# A minibinder against S100-A8

A phenylalanine is the only aromatic residue in this site on S100-A8, a calcium-binding protein. Leucines and isoleucines form a hydrophobic surface beside it, bordered by polar and charged side chains.

Target sequence: MLTELEKALNSIIDVYHKYSLIKGNFHAVYRDDLKKLLETECPQYIRKKGADVWFKELDINTDGAVNFQEFLILVIKMGVAAHKKSHEESHKE

Starting binder, 66 residues: SSPAMDAKIRFFIRNYELLIRMLRRKIREYEAAGDSKENRAIIADHREIIRGAEILIRMFKAHLAQ

Co-folded model of the target and the binder:
């Protein structure tokens, strides 16, 4: 039996592989594959930055592809943005 | 949690640890490249990502301890 957290972790892995497998290198999401990933999987407040800007930000080692560790940057930024929206009314000093 | 789930959690922990090491290396490179408004912004962004990854690692480790 899978918990909701387990399902979420599986989904993150599955999303990455859906796009890394397009060209047969499951360790790499290329620029055009990242564009498809953003358009299909991400909300507008993420997509609006643009695929070229995201690719430059995610390709930390500048090898022309986004590996899984670099993809986790996107996951973190989406999670932080989503979490912030859910807690907009509460700020303590 | 099951042994298969624990292995998956450890996989994510390891990948977040690798990401942190990569980002810390990049921060050192930007610091050595000189002080500029652009470099300070990139460094701040990398530090924020590291903080998020560290929180996630702590949450995953707490889950493994259950």
């Amino acid at each position: 039996m899978l918990t909701e957290l387990e399902k979420a972790l599986n989904s993150i892995i599955d999303v990455y592989h859906k796009y890394s497998l397009i060209k047969g290198n499951f360790h790499a999401v290329y620029r055009d594959d990242l564009k498809k990933l953003l358009e299909t999987e991400c909300p507008q407040y993420i997509r609006k930055k643009g695929a070229d800007v995201w690719f430059k930000e995610l390709d930390i080692n500048t090898d022309g592809a986004v590996n899984f560790q670099e993809f986790l940057i996107l996951v973190i930024k989406m999670g932080v943005a989503a979490h912030k929206k859910s807690h907009e009314e509460s700020h303590k000093e | 949690s099951s042994p298969a789930m624990d292995a998956k959690i450890r996989f994510f922990i390891r990948n977040y640890e690798l990401l942190i090491r990569m980002l810390r290396r990049k921060i050192r490179e930007y610091e050595a490249a000189g002080d500029s408004k652009e470099n300070r912004a990139i460094i701040a962004d990398h530090r924020e990502i590291i903080r998020g990854a560290e929180i996630l690692i702590r949450m995953f480790k707490a889950h493994l301890a259950q």

All structures and outcomes here are computed, not measured. Each round applies swaps to the current lead, the best binder so far. Swapped residues always belong to the binder, and the residues they touch to the target.

## The helix faces and the hydrophobic patch

Round 1 tries M5L+I49T. M5, on the binder's first helix, rests against target E6, and I49, on the second, against I73 and K77. The pair is predicted to improve binding greatly and becomes the current lead. The leucine keeps E6, while the threonine keeps only I73. A small polar residue may suit the neighborhood of charged K77, but either swap could be responsible.

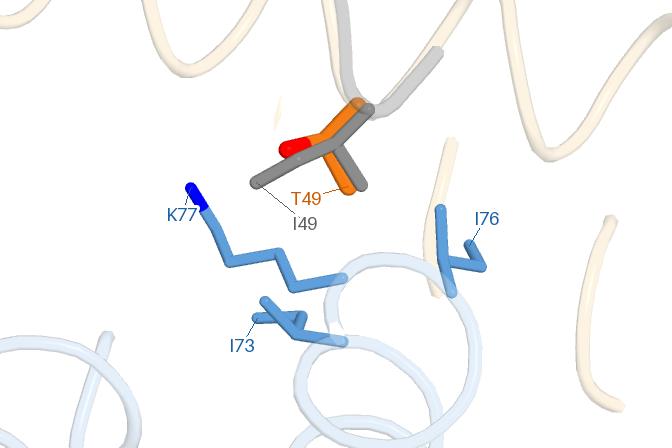
I49T near target I73, I76 and K77, with the old side chain gray, the new one orange and target residues blue. These views use one predicted model apiece and draw its polar contacts as dashes; some don't hold up in repeat predictions, and the text doesn't count them.

Round 2 makes F12I+D45G. F12 nestles among target L9, I12, I13, F68 and L72, and D45 forms a salt bridge with K77. The variant ranks far worse. It cannot be placed reliably on the target, plausibly because it gives up both a large hydrophobic ring and a charge pair.

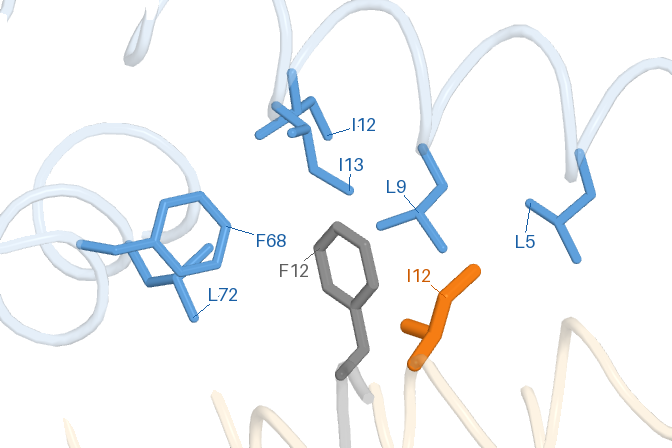
F12I among target L9, I12, I13, F68 and L72.

In round 3, L18I+L56F replaces one leucine lying against target Q69 and another that only grazes I76. The modelled interaction gets stronger, and both swaps are kept. I18 still meets Q69, while F56 now presses on I76. The ring's longer reach may help, though its effect is not isolated.

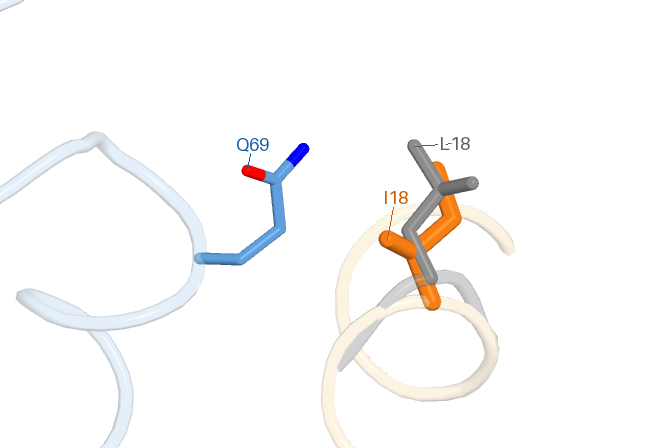
L18I beside target Q69.

Round 4, F12Y+H63I, changes the ring in the hydrophobic patch and a histidine touching target L5. It is predicted to destabilize the complex severely. Y12 keeps the ring's contacts and hydrogen-bonds to the backbone of target L9, but I63 hardly reaches target L5, and the binder's own L5 loses that contact. Burying a hydroxyl may cost more than the new bond repays, and the looser packing may add to the loss.

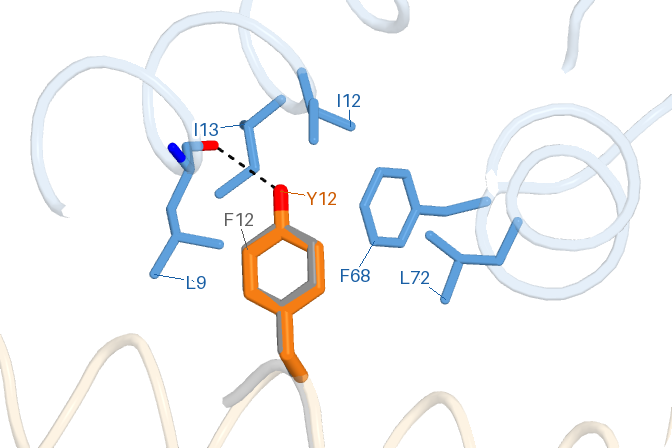
F12Y among target L9, I12, I13, F68 and L72.

Round 5 introduces two acids with F11D+N15D. F11 covers target I13 and F68, and N15 touches F68 and hydrogen-bonds to Q69. The design ranks worse. D15 preserves those contacts, whereas D11 finds no lasting partner. Lost hydrophobic cover is a likely cause, even though binder K8 picks up I13.

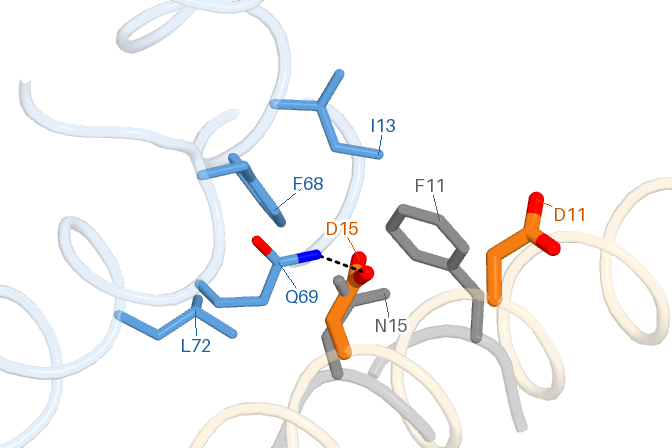
F11D and N15D near target I13, F68, Q69 and L72.

## The rim and the middle of the site

Round 6 tests A4L+A53G, at alanines that merely brush target E6 and I76, respectively. Predicted binding is essentially unchanged, and the current lead stays. The new residues are just as marginal to the interface, which probably explains the tolerance.

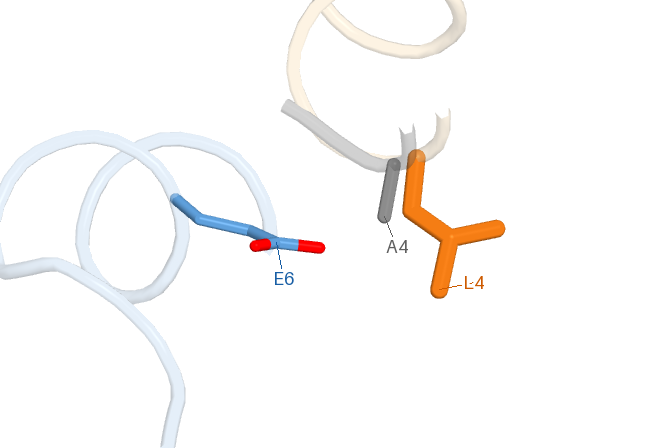
A4L beside target E6.

Round 7 combines F12K+L23W, changing the phenylalanine in the patch and a leucine resting on target I60. The swaps are predicted to impair binding sharply. No dependable arrangement emerges. A buried lysine charge would be costly, and tryptophan may be too bulky beside I60.

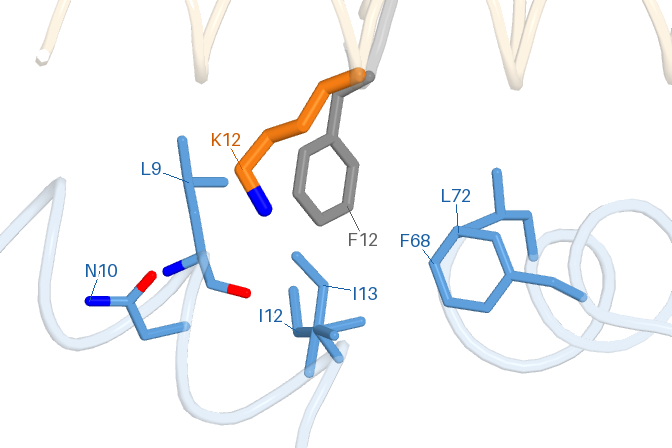
F12K, laid onto the earlier design's pose, among target L9, I12, I13, F68 and L72.

In round 8 the swaps are K8R+L19A. K8 touches target L9 and hydrogen-bonds to N10, while L19 spans Q69, L72 and I73. The modelled interaction weakens. R8 keeps its partners and adds I13, but A19 reaches only Q69. The missing leucine bulk seems to outweigh the gains, including new contacts from binder L23 and T49.

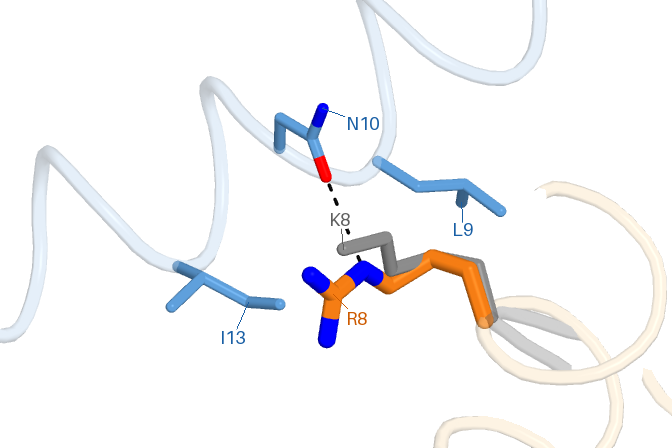
K8R near target L9, N10 and I13.

Round 9, L5A+D45S, alters the binder leucine that meets target L5 and E6, and the aspartate paired with K77. The result ranks worse. The alanine retains only E6, and the serine scarcely reaches K77. Lost packing, the lost salt bridge or both could account for it.

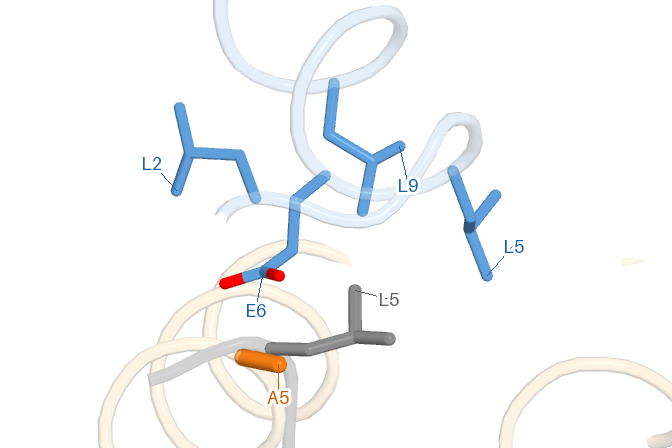
Binder swap L5A near target L2, L5, E6 and L9.

## Around target I60, I73 and F68

Round 10 makes L19Y+F56A, where L19 lies across target Q69, L72 and I73 and F56 leans on I76. A large destabilization of the complex is predicted. With no reliable pose to inspect, one can only infer that tyrosine crowds the leucine's space or that alanine leaves a gap.

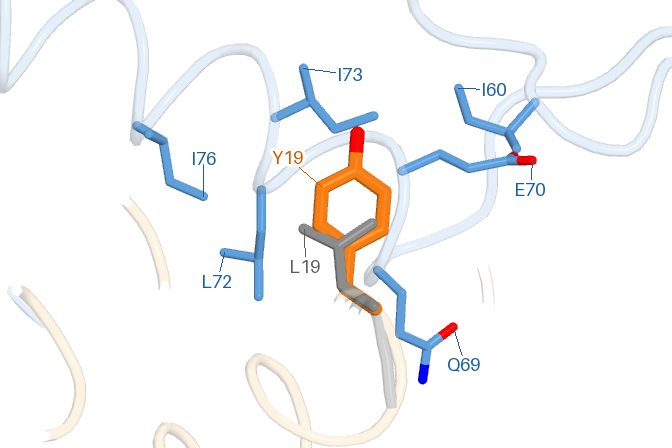
L19Y near target Q69, L72, I73 and I76.

Round 11 applies L23F+K26R to two residues that both contact target I60. The modelled interaction becomes much weaker. Both still touch I60, and F23 adds I73, but binder F11, M22 and T49 lose target I13, E70 and I73, respectively. Despite some gains elsewhere, the larger side chains may shift the binder into a poorer fit.

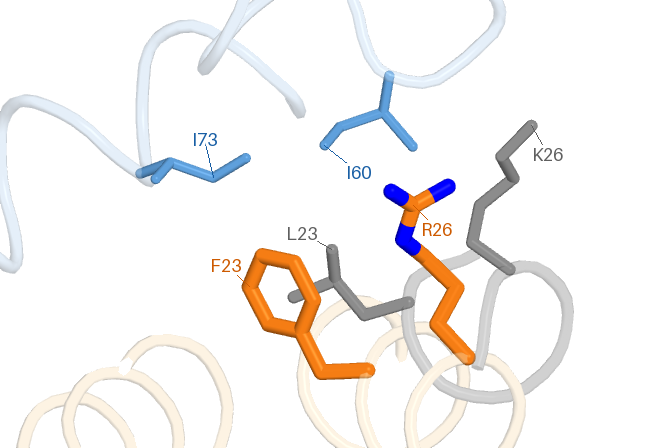
L23F and K26R beside target I60 and I73.

In round 12, F11M+F60L replaces one ring lying on target I13 and F68 and another on target L9. The design ranks about level with the current lead and is not adopted. M11 keeps I13, L60 only skims L9, and binder K8 gains packing against N10 and I13. Neither ring appears essential when the replacement is hydrophobic.

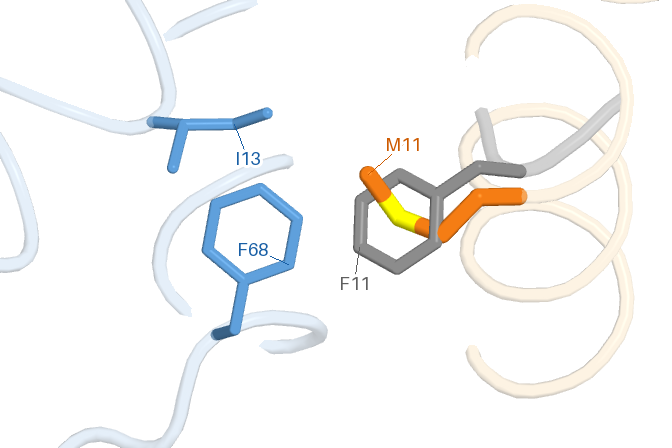
F11M beside target I13 and F68.

Round 13 tries F12I+Y16N, at the phenylalanine in the patch and a tyrosine touching target L72 and I76. Predicted binding is greatly impaired. The new isoleucine holds only F68, and N16 makes little contact with L72 or I76. Both swaps probably leave hydrophobic surface poorly covered.

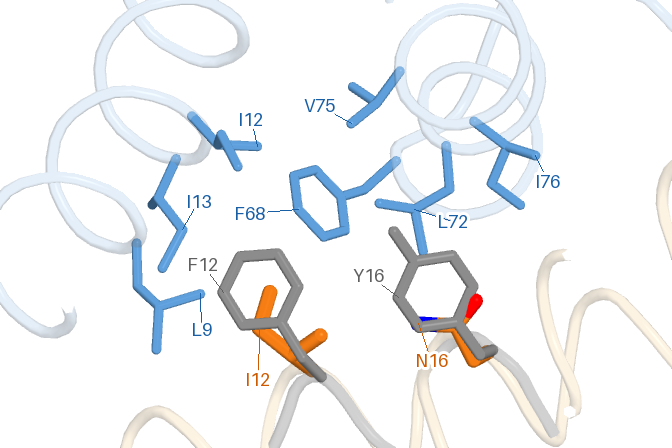
F12I and Y16N near target L9, I12, I13, F68, L72 and I76.

Round 14 brings L23Y+F56L, at residues contacting target I60 and I76, respectively. It ranks far worse, with no trustworthy pose. Earlier leads accommodate leucine at 56, so suspicion falls on the tyrosine. Every variant with an aromatic residue at 23 fares badly, though always alongside another swap.

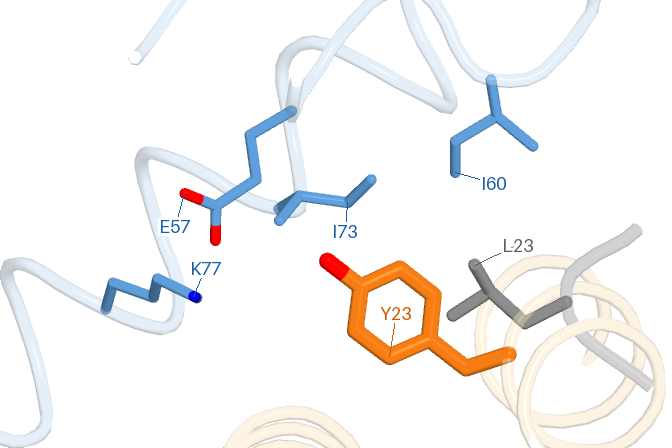
L23Y near target E57, I60, I73 and K77.

## The polar border

Round 15 tests N15I+M22Y. N15 touches target F68 and hydrogen-bonds to Q69, and M22 rests on E70. The pair is predicted to destabilize the complex heavily, and the binder's placement is uncertain. Isoleucine cannot make the side-chain hydrogen bond, and tyrosine may fit less easily than flexible methionine.

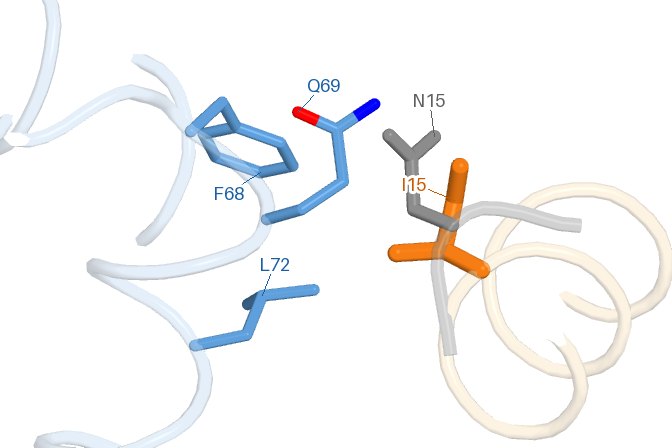
N15I near target F68, Q69 and L72.

Round 16, S2N+K26V, changes a loop serine that grazes target E6 and the lysine lying on I60. The modelled interaction gets weaker. N2 lightly touches T3 and E6, and V26 still meets I60, so the contacts offer no clear explanation.

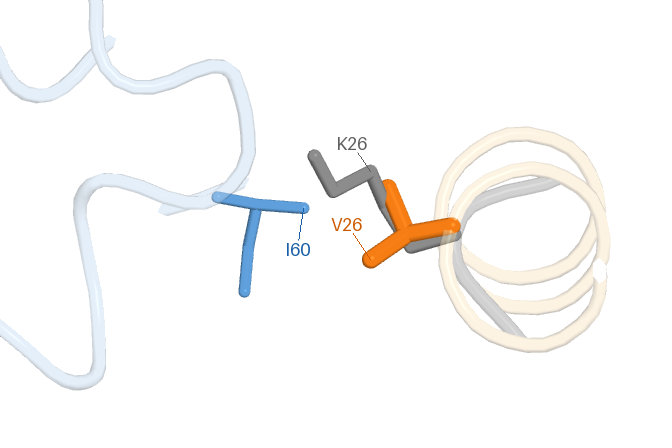
K26V beside target I60.

## From target L9 to L72

Round 17 makes I9L+F12I. Binder I9 only brushes target L5 and L9, while F12 fills the adjoining patch. The variant ranks far worse. The new leucine settles against target L9, but the isoleucine retains just L9 and F68, and binder L5 and K8 lose some packing. As in the other F12I variants, isoleucine is probably too short to stand in for the ring.

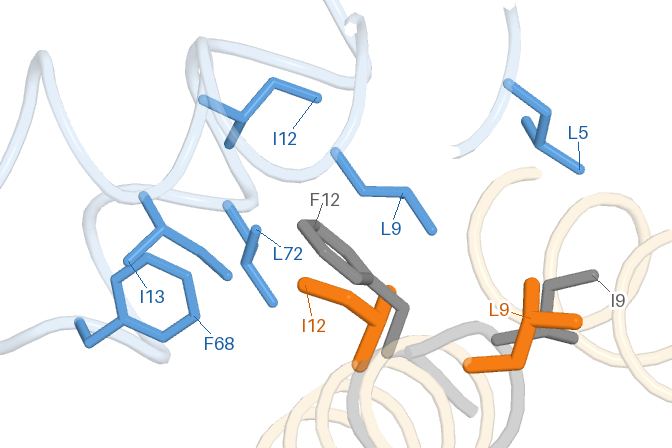
I9L and F12I among target L5, L9, I12, I13, F68 and L72.

In round 18, Y16L+F60L replaces the tyrosine on target L72 and I76 and the phenylalanine on target L9. It is predicted to stabilize the complex and becomes the current lead. L16 keeps L72 and L60 keeps L9, while positions 16 and 56 both lose their packing on I76. These contacts do not explain the gain. F60L also appears in the neutral round 12, which hints at Y16L as the cause without proving it.

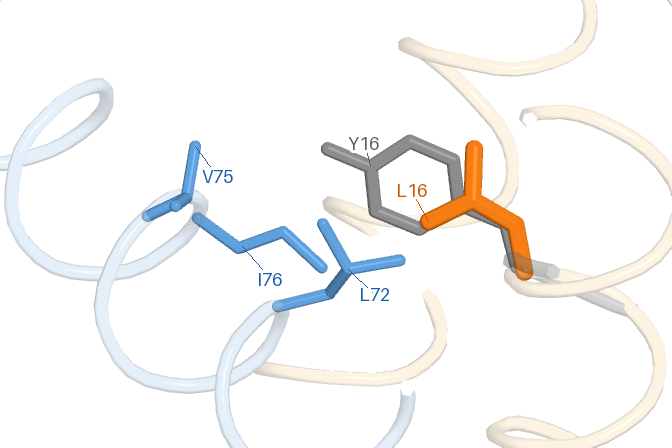
Y16L near target L72, V75 and I76.

Round 19 tries L19H+F56H. L19 spans target Q69, L72 and I73, and F56 now only grazes L9 and I76. Predicted binding falls steeply, and no reliable pose is found. Polar histidines are likely poor partners for this largely hydrophobic surface.

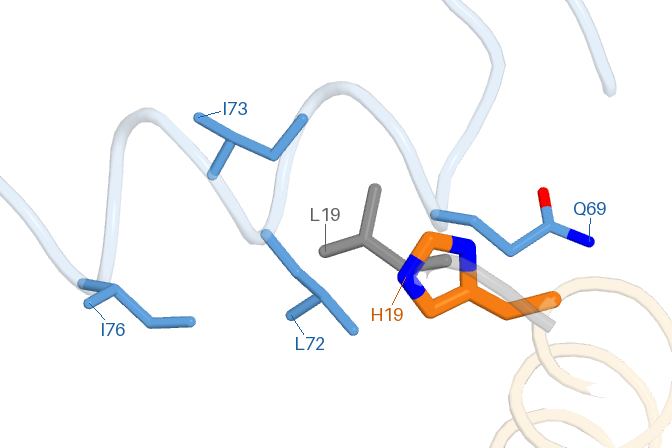
L19H near target Q69, L72, I73 and I76.

## The whole interface

The best design comes from round 18. It carries M5L+Y16L+L18I+I49T+L56F+F60L, ranks far better than the start and has a confidently predicted interface.

Final sequence: SSPALDAKIRFFIRNLEILIRMLRRKIREYEAAGDSKENRAIIADHRETIRGAEIFIRMLKAHLAQ

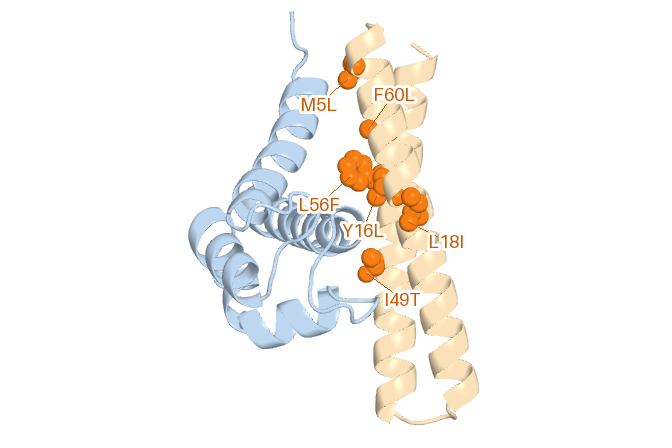
The final complex, with the target pale blue, the binder pale orange and side chains that differ from the start as orange spheres.

The predictions favor a binder whose first helix places phenylalanine at 12 among target L9, I12, I13, F68 and L72, and leucine at 19 across Q69, L72 and I73. They also favor leucines at binder positions 5, 16 and 23 and a hydrophobic residue at 11, with leucine sufficient at 60. Around the border, the best design pairs binder K8 with target N10, N15 with Q69 and D45 with K77, and lays M22 and K26 on I60.

The predictions disfavor shorter or more polar replacements at 12, aromatic residues at 23, and alanine, tyrosine or histidine at 19. Variants that give up the salt bridge, or put acids at both 11 and 15, also rank worse. Because all swaps come in pairs, these preferences are inferences, best supported at positions 12, 19 and 23, where different pairings agree.